# Fitting a minibinder to a hydrophobic patch on FliW

This site on the flagellar assembly factor FliW, from Thermoanaerobacter pseudethanolicus, posed a mixed chemical problem. A binder had to cover aromatic and aliphatic side chains while accommodating the acidic loops beside them.

Target sequence: MQINTKNFGIIEYNPDDVIYFEEGIPGFEDLHNFLIITDNREDMPFKWLQAIDNTDIAFVVIDPRVFKPNYTFEIDEELIQALQIEDINHLLIYVIVVIPDEIEKMTANLKAPIIINAKNNKGKQAILDNDEYLIKHPILEELKNAYSNA

Starting minibinder, 93 residues: SRLRLSDEPITIVVETKELPNGYLELTFTAGDKTETVRIKRPKSKAMLRLYNFLFSLEFMSKNGLLKKGAKYKLKWKEKGNVIIYDVYAYKKE

A model of the two together, with the target as the first chain:
């Protein structure tokens, strides 16, 4: 199948790779069908969560453990039931990246991870109860904390 | 108005030197500006590339090489222990 995307032009996808968000994403509750797009030519850890239902909408996402290796959260009953989780090793974890005019100040929403059950392709954006995690969490400062302790 | 890329980039060279004990020494150079940092070796190549990319932008910003509100396009290449970033400004026609 094909869609014409704003950021990637025409892409082909297998319908079996579509990720279903029953509640959508906060602010985009009417968008239910998404793809994860990776551009391997960039060799960067970013991916895109591309809406199928509105091809103008895509979110830049990253696995938060790339820049914050100790990122963790509890998986509660609500999340287990919503995603039909049988094995936590089936979960993919992403966070939305926001890129301001000063690109080096890019942030990740560590407070609201996107969680995907790769076994059944169900997705949900959860909101965590950890005050340490910010909606606009600075990525460069986390990288410095993880690796630049001299 | 339409935007075009500048003819001359700002070039930033990042050199990586392996240190004993699993550390890396990164040297960022643009013209006569330089900064050297030592980091623990990241667990993956992708982590190191993200660090080099964001630190290079911060290095440019604190040395006055980026203008507030301007848009830029980066082209880069890597050979061995060296990464070269060429940073082109978008200009109004």
């Amino acid at each position: 199948m094909q869609i014409n995307t704003k950021n990637f032009g025409i892409i082909e996808y297998n319908p079996d790779d579509v990720i279903y968000f029953e509640e959508g994403i906060p602010g985009f509750e009417d968008l239910h069908n998404f793809l994860i797009i990776t551009d391997n030519r960039e060799d960067m850890p970013f991916k895109w969560l591309q809406a199928i239902d509105n091809t103008d909408i895509a979110f830049v996402v990253i696995d938060p453990r790339v820049f914050k290796p100790n990122y963790t959260f509890e998986i509660d009953e609500e999340l287990i039931q919503a995603l039909q989780i049988e094995d936590i090793n089936h979960l993919l974890i992403y966070v939305i990246v926001v890129i301001p005019d000063e690109i080096e100040k890019m942030t990740a929403n560590l407070k609201a991870p996107i969680i995907i059950n790769a076994k059944n392709n169900k997705g949900k954006q959860a909101i965590l109860d950890n005050d340490e995690y910010l909606i606009k969490h600075p990525i460069l400062e986390e990288l410095k904390n993880a690796y630049s302790n001299a | 108005s339409r935007l075009r890329l500048s003819d001359e980039p700002i070039t930033i060279v990042v050199e990586t030197k392996e240190l004993p004990n699993g550390y890396l020494e990164l040297t960022f150079t643009a013209g006569d500006k330089t900064e050297t940092v030592r980091i623990k070796r990241p667990k993956s190549k992708a982590m190191l590339r993200l660090y080099n990319f964001l630190f290079s932008l911060e290095f440019m910003s604190k040395n006055g090489l980026l203008k507030k509100g301007a848009k830029y396009k980066l082209k880069w290449k890597e050979k061995g222990n060296v990464i070269i970033y060429d940073v082109y400004a978008y200009k109004k026609e």

Nothing was measured in a lab: every structure was computed, and every effect was called from the predicted interface.

The binder's helix 1 made most of the initial contacts. Its L50, F53, L54 and L57 covered a patch including FliW's M44, F46, I103, L140 and L143, while its R49 and E58 formed salt bridges to FliW's D43 and K144, respectively. Binder residues I39, K40, P42 and M47 gathered around target Y147.

## Candidate 1: M47→D + L57→K

For M47→D + L57→K, the predicted call was greatly reduced binding, so the starting design remained the current lead. On helix 1, M47 had rested against FliW's V66 and Y147, and L57 against its I103 and E104. Afterwards the binder could not be placed reliably. Putting charges at largely hydrophobic contacts was plausibly costly, though neither swap was tested alone.

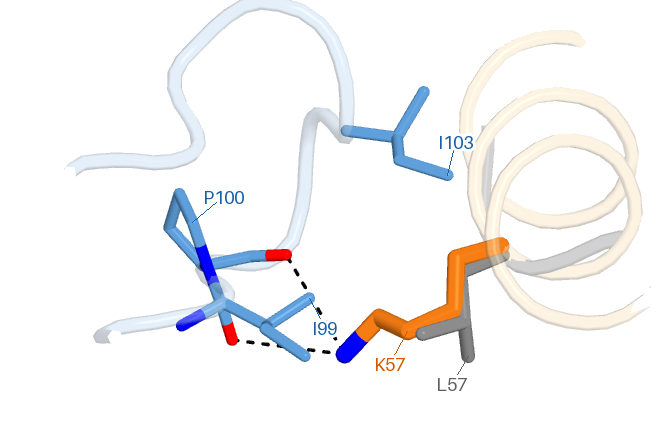
L57→K with target I99, P100 and I103; close-ups show the old side chain in gray, the new in orange and target residues in blue. Throughout, dashed lines are the polar contacts of just the one model drawn; some don't hold up in repeat predictions, and the text doesn't count them.

## Candidate 2: F55→Y

With F55→Y, the binder ranked above the current lead in predicted binding, and the swap was kept. Both rings lay against target K144 from helix 1. Elsewhere, binder F53, S61 and K68 gained packing against target F46, E104 and D101, respectively, while binder E58 lost its contact with E104. The hydroxyl may have suited this polar edge, although no hydrogen bond from it to FliW appeared.

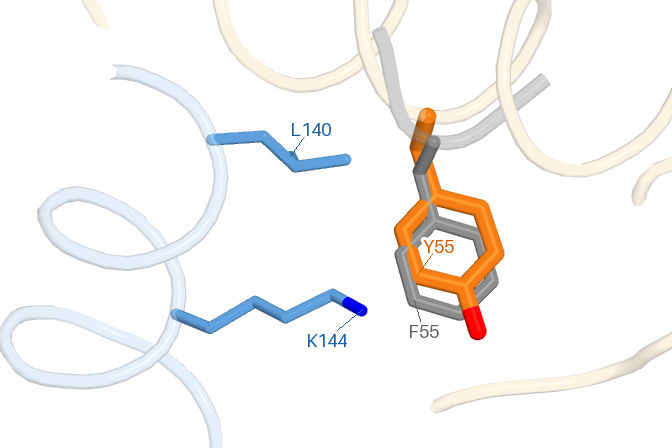
F55→Y with target L140 and K144.

## Candidate 3: L24→I + M47→P

L24→I + M47→P strongly favored binding in the prediction, and both swaps were carried forward. Position 24, on strand 3, made no lasting contact with FliW in either form. In the current lead M47 had touched only target V66, whereas proline reached Y147 too. Binder A46 also met V66, and binder E58 regained target E104. Proline often suits the start of a helix and may have stiffened this corner, but the pair alone could not apportion credit.

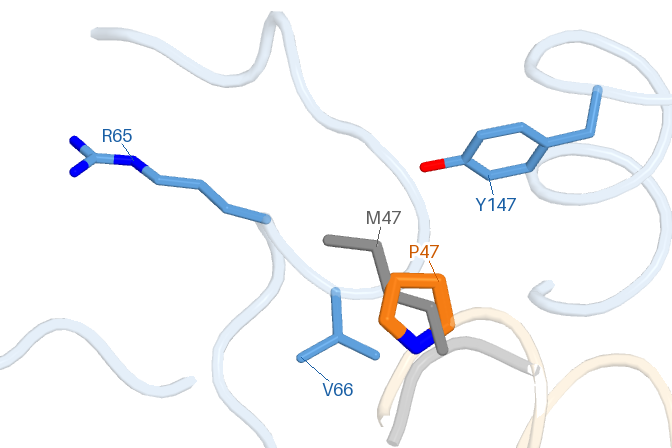
M47→P with target R65, V66 and Y147.

## Candidate 4: E35→V + W76→S

E35→V + W76→S seemed to help predicted binding slightly, and this design became the current lead. Position 35, on strand 4, had no steady partner on FliW before or after. On strand 5, W76 had leaned on target E42 and D43; serine instead hydrogen-bonded to E42, with a backbone bond as well. A small polar residue plausibly suited that acidic loop, though the valine may have contributed.

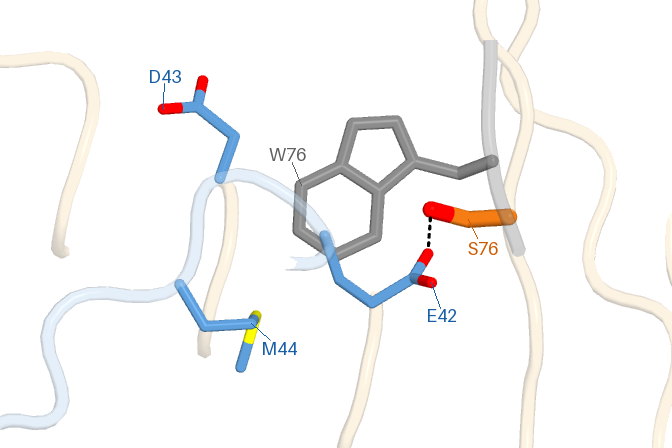
W76→S with target E42, D43 and M44.

## Candidate 5: P42→V

Against FliW, the P42→V form was predicted to perform far worse than the current lead. P42, in the loop before helix 1, had nestled against target Y147, and with valine no convincing complex emerged. Since valine is also small and nonpolar, the loss probably involved proline's ring shape or its restraint on the backbone.

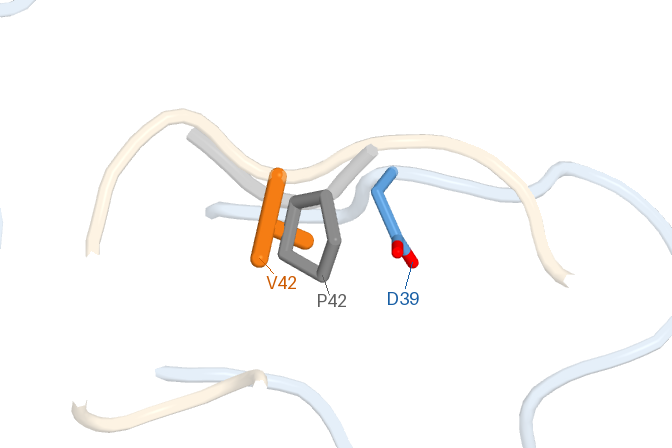
P42→V with target D39.

## Candidate 6: V35→H + Y72→M

V35→H + Y72→M came out as a far looser binder than the current lead in the prediction. Position 35 still made no steady contact. On strand 5, Y72 had only grazed target I103, whereas methionine met target K144 in a different docking arrangement. The old contacts did not explain so large a loss.

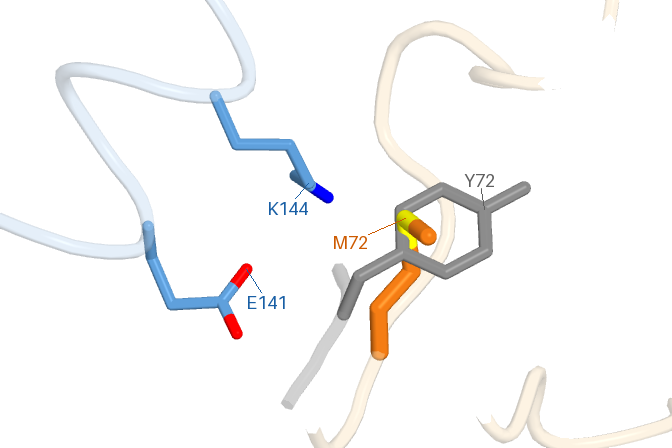
Y72→M with target E141 and K144.

## Candidate 7: L50→W + L57→N

The call on L50→W + L57→N was a steep fall in predicted binding. These helix leucines had covered FliW's F46 and L143 (from position 50) and its I103 (from 57), and the variant had no dependable placement. Tryptophan may have crowded the patch, asparagine may have been too polar for it, or both.

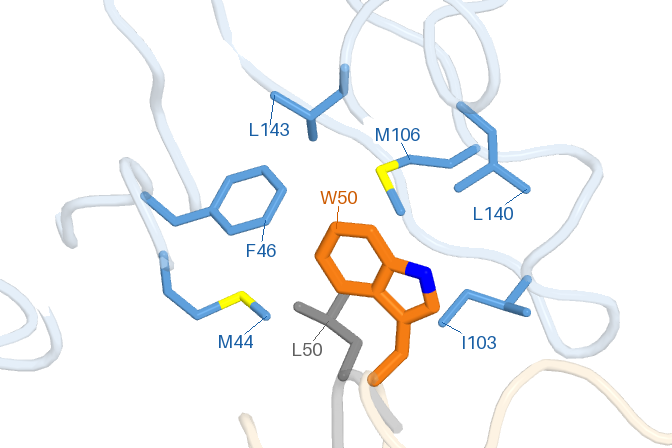
L50→W with target M44, F46, I103, M106, L140 and L143.

## Candidate 8: P47→I + S76→A

With P47→I + S76→A, the design ranked far below the current lead as a predicted binder. The swaps removed the proline lying against target V66 and Y147 and the serine hydroxyl beside target E42. The resulting complex was too uncertain to interpret, and either loss could have mattered.

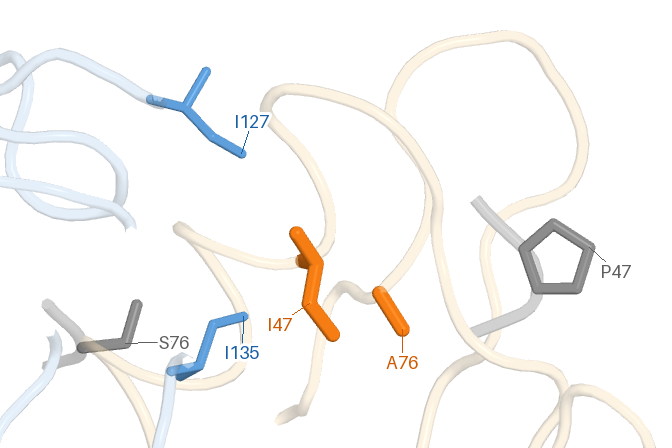
P47→I + S76→A with target I127 and I135.

## Candidate 9: P47→M

P47→M, within the binding helix, strongly disfavored modelled binding. The binder docked differently, with methionine on FliW's W48 and V60, where proline had met its V66 and Y147. Methionine had been tolerated in the starting design, so a simple clash seemed unlikely. This lone reversal showed that proline mattered in the current lead, and suggested that it had driven the gain in candidate 3.

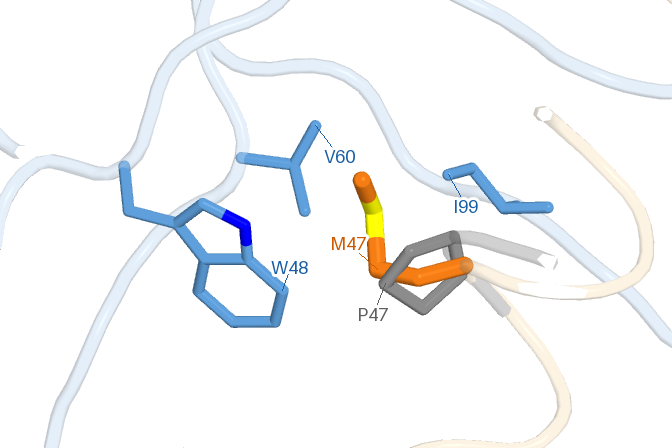
P47→M with target W48, V60 and I99.

## Candidate 10: E58→N

E58→N seemed not to matter for predicted binding, and the current lead kept its glutamate. Asparagine preserved this helix position's packing against target E104 and L140, shedding both the salt bridge to target K144 and the like-charge approach to target E141. Those effects may have roughly cancelled. Nearby, binder R49 moved its hydrogen bond from the backbone of target E42 to that of D43, and binder L50 and Y55 picked up target M44 and L140, respectively.

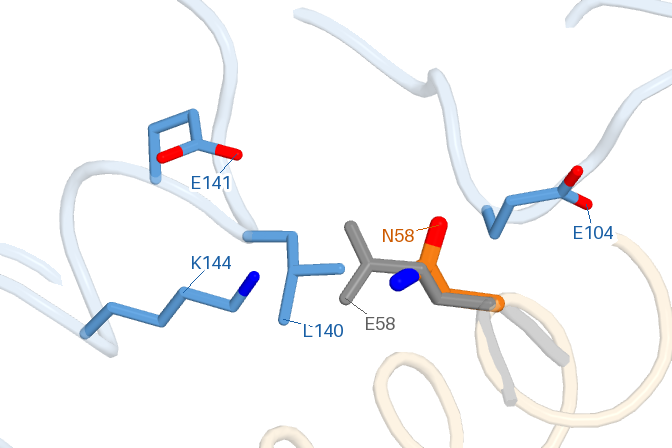
E58→N with target E104, L140, E141 and K144.

## Candidate 11: P47→I + L50→I

The P47→I + L50→I form performed far worse than the current lead in the calculation. In a rearranged complex, position 47 left FliW's V66 and Y147 for its W48. Position 50 kept target F46 but exchanged L143 for M44 and W48. Losing proline might have been enough, although β-branched isoleucine may also have fitted the helix less well than leucine.

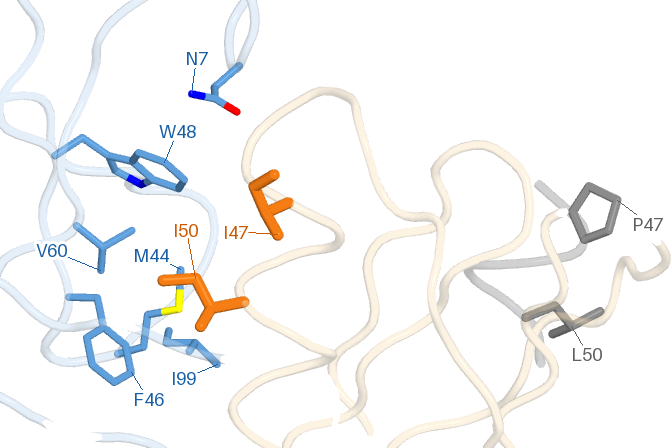
P47→I + L50→I with target N7, M44, F46, W48, V60 and I99.

## Candidate 12: R38→S + E58→A

R38→S + E58→A was expected to bind far more loosely than the current lead. R38, on strand 4, had just brushed target S148 and N149. With the binder repositioned, serine made a backbone hydrogen bond to target R41, and position 58 left FliW's E104, L140 and K144 for its D43 and Y147. Because asparagine had been tolerated at 58, the missing salt bridge alone was an unlikely cause. Lost packing there, or the loss of arginine, remained possible.

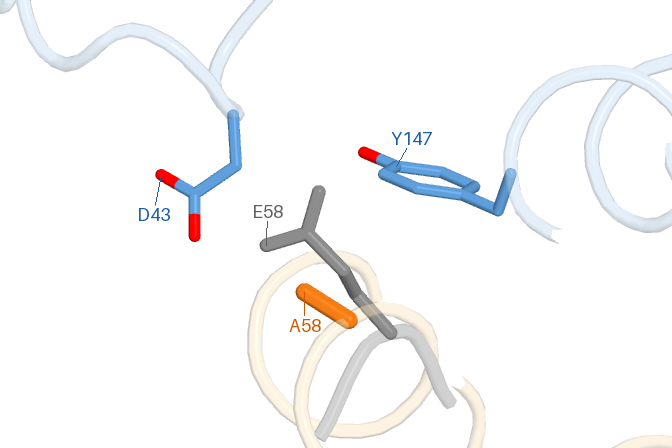
E58→A with target D43 and Y147.

## Candidate 13: K40→M + L50→I

For K40→M + L50→I, the prediction was sharply reduced binding. K40, on strand 4, had shared a backbone-to-backbone hydrogen bond with target Y147, and L50 had sat against target F46 and L143. No trustworthy arrangement replaced these contacts. Methionine could in principle make the same backbone bond, which cast some suspicion on the isoleucine, but that swap was never isolated.

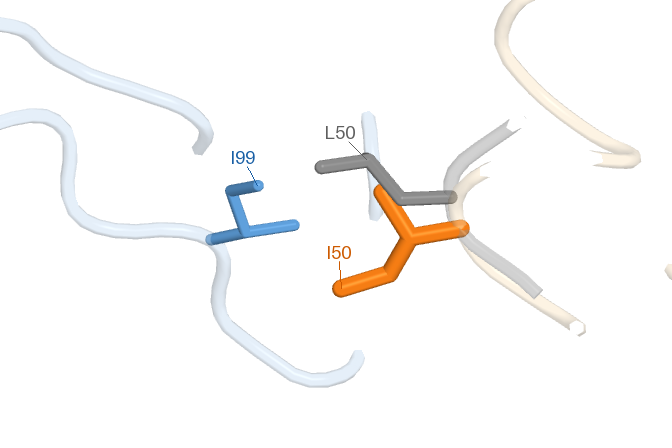
L50→I with target I99.

## Candidate 14: L54→W

With L54→W, predicted binding fell far below that of the current lead. L54 had fitted against FliW's M106, I139 and L140 from the middle of helix 1. Tryptophan instead lay on its M44, P45, F46 and Y147 in another binding mode, suggesting that the indole was too large for the original pocket.

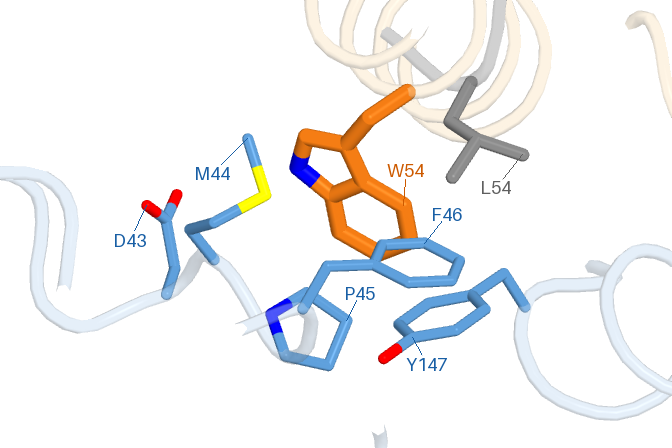
L54→W with target D43, M44, P45, F46 and Y147.

## L24→I + E35→V + M47→P + F55→Y + W76→S

Candidate 4, carrying these accumulated swaps, was the best design overall. Its interface was confidently modelled, and it ranked far above the start in predicted binding.

Final sequence: SRLRLSDEPITIVVETKELPNGYIELTFTAGDKTVTVRIKRPKSKAPLRLYNFLYSLEFMSKNGLLKKGAKYKLKSKEKGNVIIYDVYAYKKE

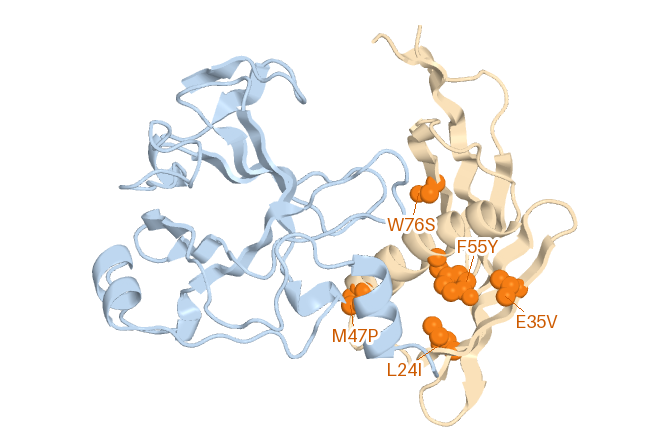
The final complex, with FliW in pale blue, the binder in pale orange and side chains that differ from the start as orange spheres.

## What FliW asked of a binder

The predictions favored a helix presenting leucines at 50, 54 and 57, alongside its Y51 and F53, to FliW's hydrophobic patch. Around target Y147 they favored binder prolines at 42 and 47, each supported by a single swap, together with packing from binder I39 and the backbone bond from binder K40.

At the charged rim, tyrosine was preferred to phenylalanine at binder position 55, and position 58 accepted glutamate or asparagine. Serine at 76, facing target E42, had weaker support, since its slight gain was shared with another swap.

The clearest things to avoid were replacing either proline and putting tryptophan at 54. Paired swaps also cautioned against charge at 47, charged or polar residues at 57, and extra bulk or β-branching at 50. Even strand positions with little target contact could not be assumed free to change.